# Mutations in an antibody Fv against UPF0102 protein RT761_00070

The target is the Atribacterota UPF0102 protein RT761_00070: MESTSKRIGQMGEEIASRIVTRRGKMKIIERNYRSRIGEIDIIARDRNTLVFIEVKTRAVLNAGFPEDSVTQYKQEKIRKVALYYLMSHGYNPNSIVFRFDVVSITFTGNDFAHPSIKYYKNAF

The starting Fv, with heavy chain (HC) and light chain (LC) each numbered sequentially: VH: QVQLVQSGAEVKKPGSSVKVSCKASGGTFNSVFIHWVRQAPGQGLEWMGIIHPKRGVTYYNQRFKGRVTITADESTSTAYMELSSLRSEDTAVYYCARSDPFSPMLFAMDVWGQGTLVTVSS VL: DIVMTQTPLSLSVTPGQPASISCRSSQSITKLAGLTLLHWYLQKPGQSPQLLIYEVSNRFSGVPDRFSGSGSGTDFTLKISRVEAEDVGVYYCMQFLLGSTTFGQGTKLEIK

Here is the predicted structure of the unmutated complex.
């Protein structure tokens, strides 16, 4: 059986994908992009903009939320993975418009049906 | 250890082309970036271009105005740089170097070839 | 075109004394994905260049801690706290920006 942490992460990614496509009106290009320097949870296109999306999923005991921010170390890693993606796929990072967004999904207690969802455009 | 070994020195006439090879050993080839850098006698370093060998994607210094072509052959772990329409000012040592995306040093050139002298004389 | 200007172009230093090399860009180089891809290389006499500092301030493996890098925006500095005889050569800063990638003109360091 999958661990509880892995199941929660998978639920968060599914929710994030819906938010990106249905509410954000973005086209998902790739999910779970992996390189040997790190990974990006969702790569999407918002019109002329490439959007690199970090999905933060947590389950907490009560309604209080921990920090939603992405650490400076994680931000730098995501920037480097995005740059590798752009160059390995023939984009010109100097001229292409792109941004980094964060989707924060929090499940409180045992209620996995009604998560708190926050979307941070241009989060870093 | 990772090594880059380049082809030997060449003497060329103006208007001709030269193709320098750079063979990698002791590491991954297809997912690193290979750069080409040249150095004219008594001068500084000049960046020429970069290739991602697996995808064949290249970026060039526009100062060469399309005279440079960088290619790679994954089966032999070899990158090539071809410079066409040679002029006497193209006389230089040509280096290949790699940057390893599996380290935080993404586009820093951490391993260099020994250099290849190309002499263009009328 | 991004021009990287190094000062001084030549240094003569007594062993054990500090050295400082400036590298200034003609425009901001914090561009690719918000990264500052500014690197320092040393070319010792008769050798290929070797990496010293990557991304402004990170020492490459095996580089002594007497070497340090700093800077932001357009102004960057390489410092050697106590120069040794093995430090002779030409120091280059480089910024990576795809086809706009450029080196500084180099700083020759000699022992007095």
């Amino acid at each position: 059986m999958e661990s509880t942490s892995k199941r929660i992460g998978q639920m968060g990614e599914e929710i994030a994908s819906r938010i990106v496509t249905r509410r954000g009106k973005m086209k998902i290009i790739e999910r779970n992009y992996r390189s040997r320097i790190g990974e990006i949870d969702i790569i999407a296109r918002d019109r002329n903009t490439l959007v690199f999306i970090e999905v933060k999923t947590r389950a907490v005991l009560n309604a209080g939320f921990p920090e939603d921010s992405v650490t400076q170390y994680k931000q730098e890693k995501i920037r480097k993975v995005a740059l590798y993606y752009l160059m390995s796929h023939g984009y010109n990072p100097n001229s292409i418009v792109f941004r980094f967004d964060v989707v924060s999904i929090t499940f409180t207690g045992n209620d996995f049906a009604h998560p708190s969802i926050k979307y941070y455009k241009n989060a870093f | 250890q990772v090594q880059l070994v380049q082809s030997g020195a060449e003497v060329k006439k103006p208007g001709s082309s030269v193709k320098v090879s750079c063979k990698a050993s002791g590491g991954t080839f297809n997912s690193v970036f290979i750069h080409w850098v040249r150095q004219a006698p008594g001068q500084g370093l000049e960046w020429m271009g970069i290739i991602h060998p697996k995808r064949g994607v290249t970026y060039y210094n526009q100062r060469f105005k399309g005279r440079v072509t960088i290619t790679a052959d994954e089966s032999t772990s070899t990158a090539y740089m071809e410079l066409s329409s040679l002029r006497s000012e193209d006389t230089a040592v040509y280096y290949c170097a790699r940057s390893d995306p599996f380290s935080p040093m993404l586009f820093a050139m951490d391993v260099w070839g020994q250099g290849t002298l190309v002499t263009v004389s009328s | 075109d991004i021009v990287m200007t190094q000062t001084p172009l030549s240094l003569s230093v007594t062993p054990g004394q500090p050295a400082s090399i400036s590298c200034r860009s003609s425009q901001s180089i914090t561009k690719l994905a918000g990264l500052t891809l500014l690197h320092w290389y040393l070319q010792k006499p008769g050798q290929s260049p070797q990496l010293l500092i990557y991304e402004v301030s990170n020492r490459f493996s095996g580089v002594p801690d007497r070497f340090s890098g700093s800077g932001s925006g357009t102004d960057f500095t390489l410092k050697i706290s106590r120069v040794e005889a093995e430090d002779v050569g030409v120091y280059y800063c480089m910024q990576f920006l795809l086809g706009s990638t450029t080196f500084g003109q180099g700083t020759k360091l000699e022992i007095k």

All structures and outcomes here are predicted by models, and none has been checked by experiment.

## Round 1: LC L35I

LC L35, in CDR-L1, rests against target R79 and K80. Replacing it with isoleucine is predicted to be advantageous, and this variant becomes the running best. The same target residues remain in contact, while HC S31 gains a hydrogen bond to target R36. The β-branched shape may fit their aliphatic stems better, though the local contacts do not explain the gain.

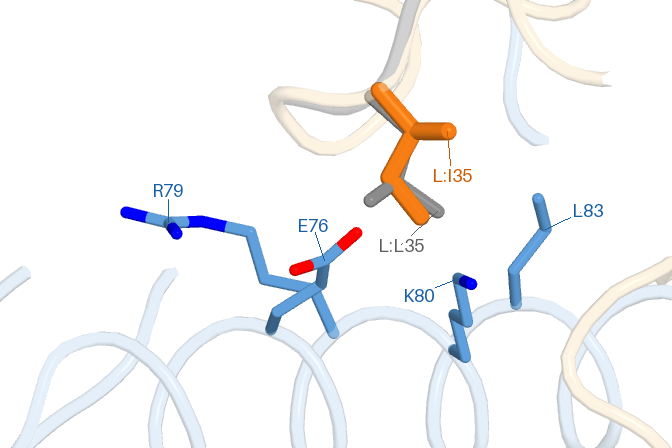
LC L35I, with the old side chain in gray, the new one in orange, and target E76, R79, K80 and L83 in blue. Throughout, dashed lines are the polar contacts of just the one model drawn; only those that persist from model to model count as bonds in the text.

## Round 2: HC R55I and LC A33V

HC R55, in CDR-H2, hydrogen-bonds to the target S88 backbone and touches target H89; LC A33, in CDR-L1, meets target F98. Predicted affinity decreases, and neither mutation is kept. HC I55 retains only packing against target S88, while LC V33 adds contact with target L83 and a backbone hydrogen bond to target R79. Losing arginine's polar reach may be responsible, but the effects cannot be separated.

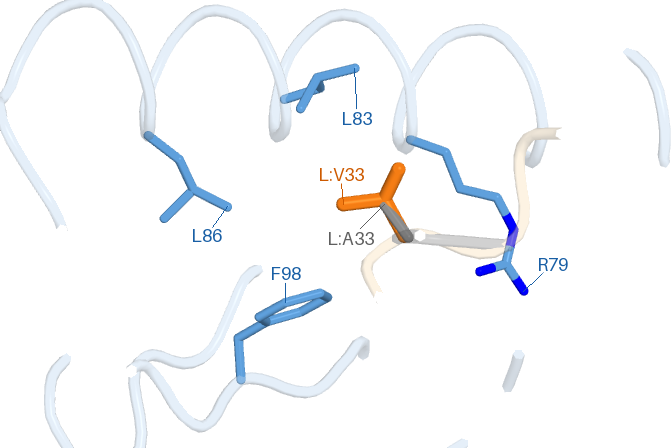
LC A33V beside target R79, L83, L86 and F98.

## Round 3: HC Y59V

HC Y59, in CDR-H2, lies against target M87, G90 and Y91 and hydrogen-bonds to the target backbone at L86, M87 and Y91. Valine scores far below the running best and is dropped. It makes no lasting target contact, presumably because it is too short, and its side chain cannot form hydrogen bonds.

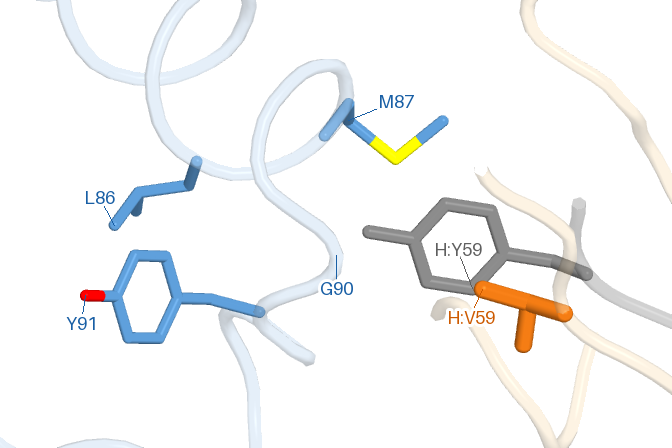
HC Y59V with target L86, M87, G90 and Y91.

## Round 4: HC Y59R

Arginine replaces the same tyrosine, which covers target M87 and bonds to the nearby backbone. The mutation is predicted to be damaging, so tyrosine stays. HC R59 hydrogen-bonds to the target backbone at G90 and Y91, but the packing disappears. Polar reach alone apparently cannot replace the ring.

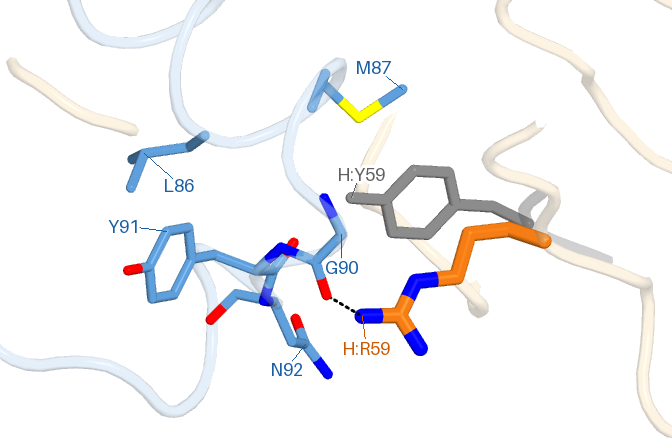
HC Y59R near target M87, G90, Y91 and N92.

## Round 5: HC D100W

HC D100, in CDR-H3, has no consistent target partner at this stage. Tryptophan is predicted to be tolerated, leaving the running best unchanged. It only grazes target R36, so its large ring probably buries little useful surface.

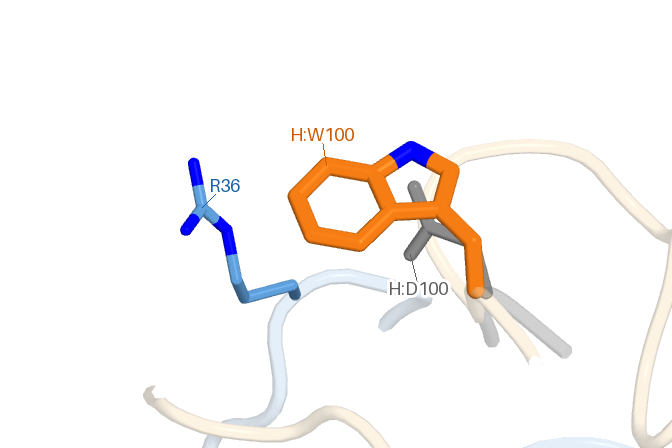
HC D100W and target R36.

## Round 6: HC D100Q and LC I35Q

HC D100 lacks a stable contact, whereas LC I35 leans on target R79 and K80. The double mutant scores below the running best and is set aside. HC Q100 remains unengaged; LC Q35 keeps target K80 and hydrogen-bonds to target E76 but leaves target R79. Lost nonpolar packing is a plausible cause, although neither mutation is tested alone.

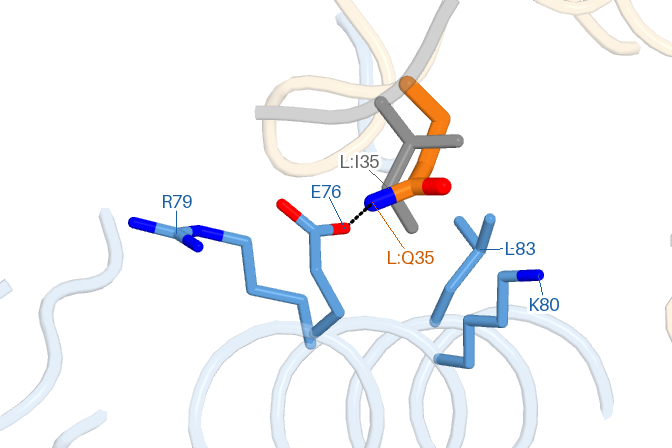
LC I35Q among target E76, R79, K80 and L83.

## Round 7: HC Y59N

Asparagine takes the place of the tyrosine lying along target M87, G90 and Y91. Predicted affinity decreases, and the mutation is discarded. HC N59 holds no steady contact with the target, suggesting that a short polar side chain cannot span the gap.

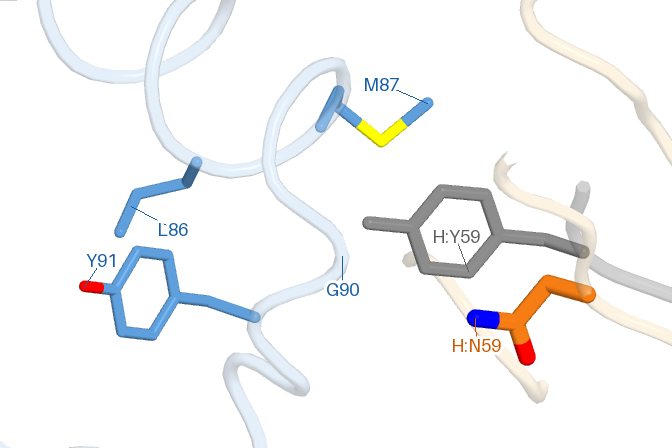
HC Y59N alongside target L86, M87, G90 and Y91.

## Round 8: LC L98P

LC L98, in CDR-L3, touches target M87 and P93. Proline scores above the running best and is carried forward. It preserves these contacts, and its backbone hydrogen-bonds to target N94, although that bond comes and goes in later models. The ring may steady the loop while still supplying a nonpolar surface.

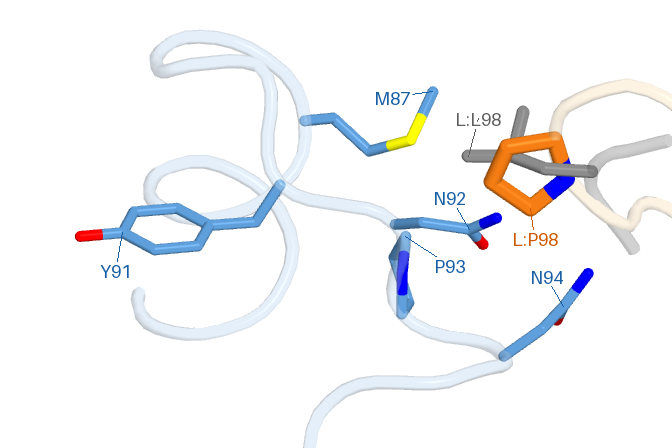
LC L98P with target M87, N92, P93 and N94.

## Round 9: LC A33Q

In the running best, LC A33 sits against target R79 and bonds to it through the LC backbone. Glutamine is predicted to be damaging and is not kept. It only brushes target R79 and F124, and the bond from this position is lost. HC S31 and D100 also lose polar links to target R36. A longer side chain probably disturbs the close approach that alanine allows.

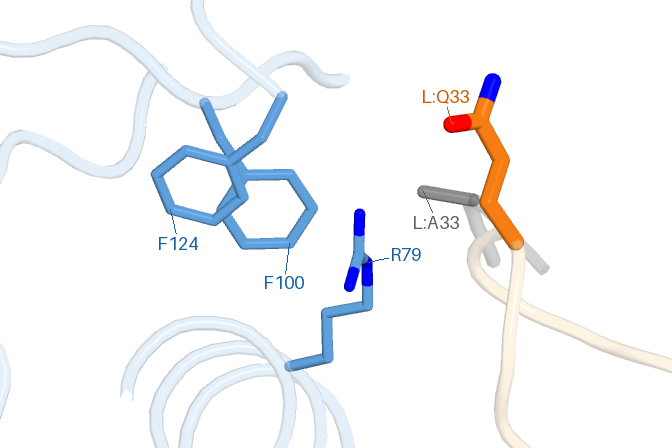
LC A33Q near target R79, F100 and F124.

## Round 10: HC S31D and HC P104Y

HC S31, in CDR-H1, hydrogen-bonds to target R36, and the backbone of HC P104, in CDR-H3, bonds to target K80. Predicted affinity increases, and both mutations join the running best. HC D31 forms a salt bridge with target R36, and its backbone bonds to target Y84. HC Y104 keeps the backbone bond and spreads over target I37, K77 and K80. Charge pairing and added burial could each contribute; their shares are unknown.

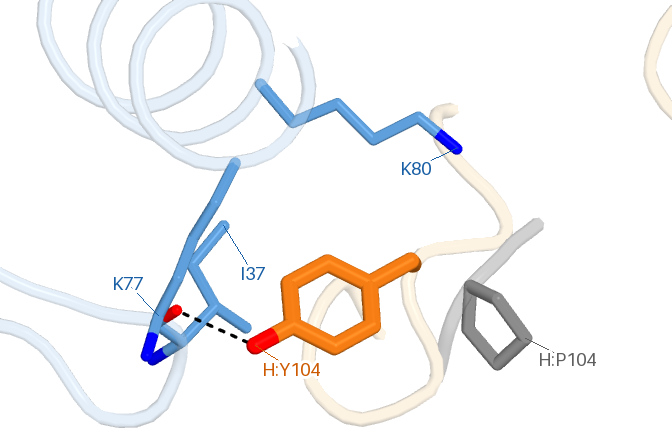
HC P104Y beside target I37, K77 and K80.

## Round 11: HC Y59I and LC I35E

HC Y59 supplies packing and hydrogen bonds around target M87 and Y91, while LC I35 contacts target K80. Together the mutations are predicted to be severely damaging, and both are dropped. HC I59 touches only target M87. LC E35 lies against target R79, K80 and L83 without forming a salt bridge. The other tyrosine replacements make HC Y59I a likely contributor, and an unpaired charge may add to the cost.

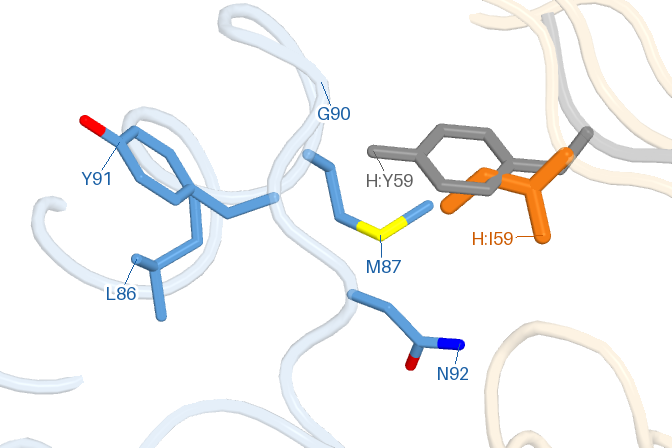
HC Y59I with target M87, G90, Y91 and N92.

## Round 12: HC H52Y and LC T30Q

HC H52, in CDR-H2, hydrogen-bonds to target Y84 and contacts target S88; LC T30, in CDR-L1, skims target N94. The pair scores level with the running best and is not adopted. HC Y52 reproduces the histidine's contacts, while LC Q30 finds no lasting partner. Either polar aromatic ring seems able to serve at HC position 52.

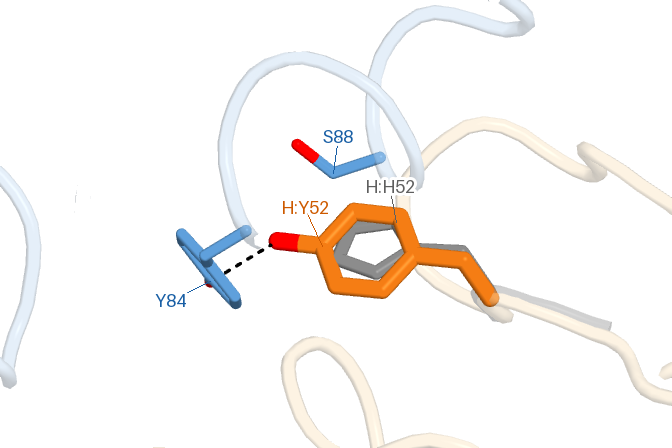
HC H52Y next to target Y84 and S88.

## Round 13: HC F107L

HC F107, in CDR-H3, covers L83 and M87 on a target helix. Leucine is predicted to be tolerated, and phenylalanine stays. Both contacts survive, which suggests that this patch needs hydrophobic bulk but not necessarily an aromatic ring.

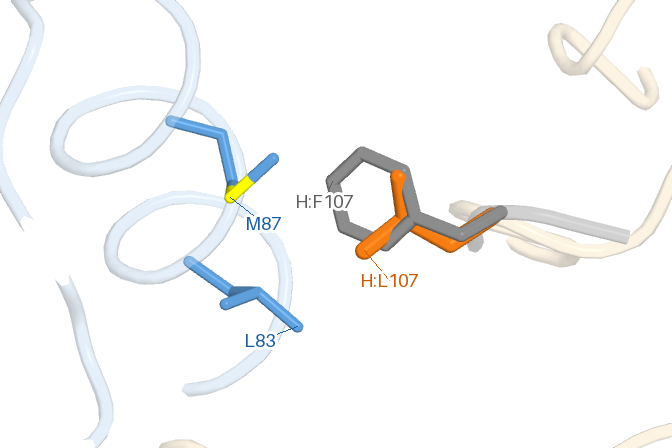
HC F107L with target L83 and M87.

## Round 14: HC P101E and HC F107G

Within CDR-H3, HC P101 meets target I37 and Y84, and HC F107 meets target L83 and M87. Predicted affinity decreases sharply, so the running best stands. HC E101 retains only target Y84, and HC G107 has no stable contact. Stripping nonpolar surface from the loop is the likely cause, though the loss cannot be assigned to either mutation.

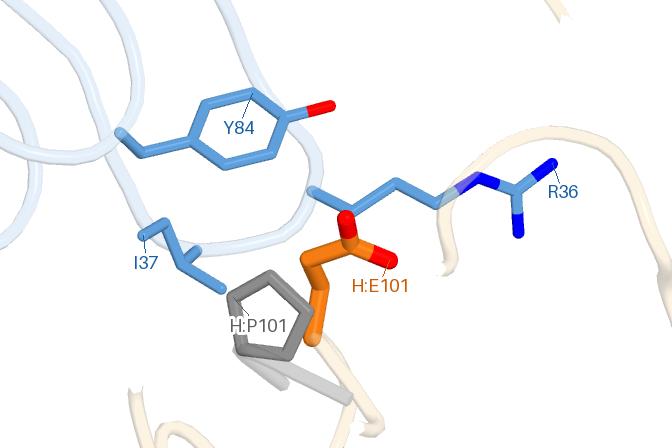
HC P101E near target R36, I37 and Y84.

## Round 15: HC F102G

HC F102, also in CDR-H3, rests on target R36. With glycine, predicted affinity is essentially unchanged, and the variant is not adopted. Only glancing contact with target R36 and I37 remains, so the ring appears to contribute little overall.

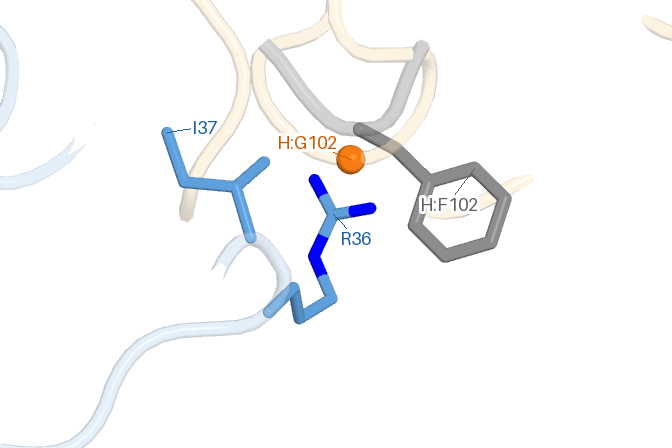
HC F102G beside target R36 and I37.

## Round 16: LC G34D

LC G34, in CDR-L1, makes slight contact with target R79. Aspartate scores about the same as the running best, which keeps its glycine. LC D34 presses against target R79 and forms a salt bridge. The cost of desolvating the charges or replacing glycine may offset that attraction.

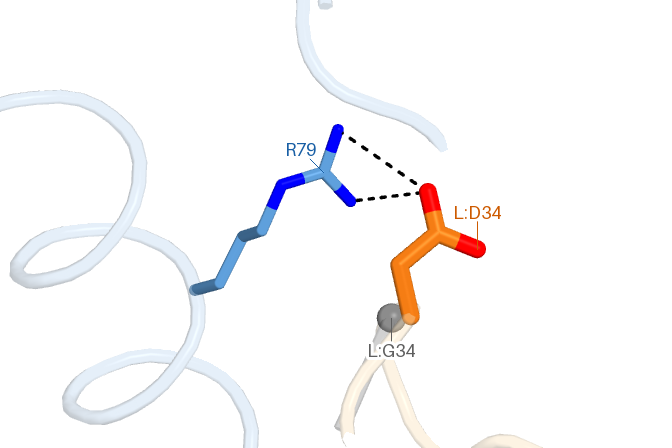
LC G34D and target R79.

## Round 17: HC F102G and LC T30P

HC F102 lies against target R36, while LC T30 only just reaches target N94. This combination is predicted to be advantageous, and both mutations are kept. HC G102 grazes target R36 and I37, and LC P30 settles against target N94. Since HC F102G alone is neutral, the gain probably depends on proline, perhaps through a stiffer CDR-L1, although a joint effect remains possible.

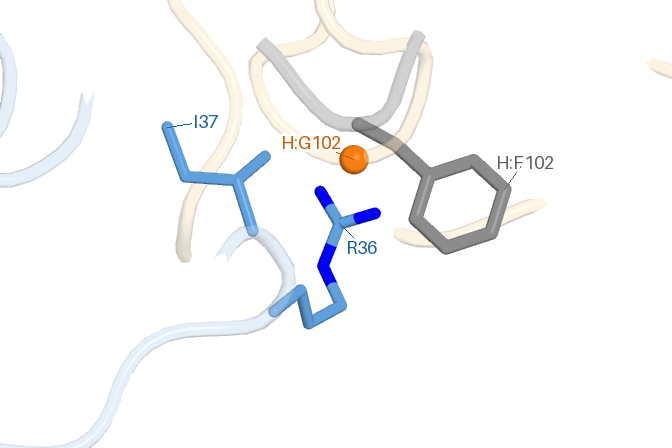
HC F102G with target R36 and I37.

## The resulting design

The best design overall carries HC S31D, F102G and P104Y with LC T30P, L35I and L98P, and it scores far above the start.

Its sequence: VH: QVQLVQSGAEVKKPGSSVKVSCKASGGTFNDVFIHWVRQAPGQGLEWMGIIHPKRGVTYYNQRFKGRVTITADESTSTAYMELSSLRSEDTAVYYCARSDPGSYMLFAMDVWGQGTLVTVSS VL: DIVMTQTPLSLSVTPGQPASISCRSSQSIPKLAGITLLHWYLQKPGQSPQLLIYEVSNRFSGVPDRFSGSGSGTDFTLKISRVEAEDVGVYYCMQFLPGSTTFGQGTKLEIK

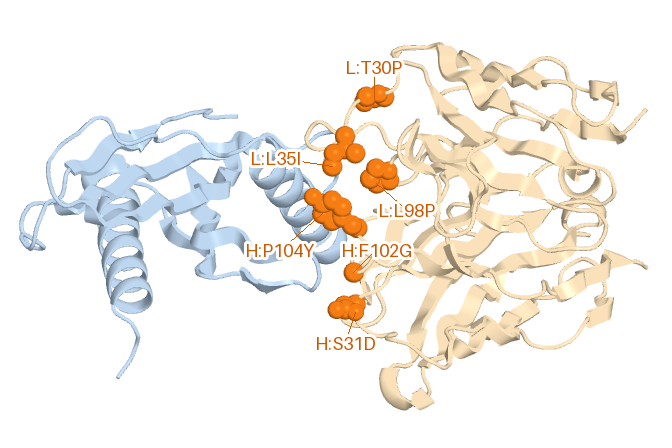
The whole final complex, with the target in pale blue, the binder in pale orange and the side chains that differ from the start as orange spheres.

## What this target wants from a binder

The predictions favor hydrophobic cover over the target helix at L83, Y84 and M87, supplied by HC F33, P101, L106 and F107 and LC L32, F96 and P98. Leucine also serves at HC position 107. The clearest preference is HC Y59, whose ring packs while its hydroxyl reaches the target backbone. Nearby, the models support a polar aromatic at HC position 52 and, less certainly, arginine at HC position 55.

Around this core, the favored design pairs acidic HC D31 with target R36, lays aromatic HC Y104 across target I37, K77 and K80, and retains the salt bridge from LC E55 to target K80. On the LC, the predictions favor small A33, nonpolar I35 and prolines at positions 30 and 98, beside the target loop around N94.

They argue against replacing HC Y59, enlarging LC A33 or stripping hydrophobic contact from HC positions 101 and 107 together. An extra hydrogen bond or salt bridge does not by itself ensure higher predicted affinity, especially when packing is given up for it.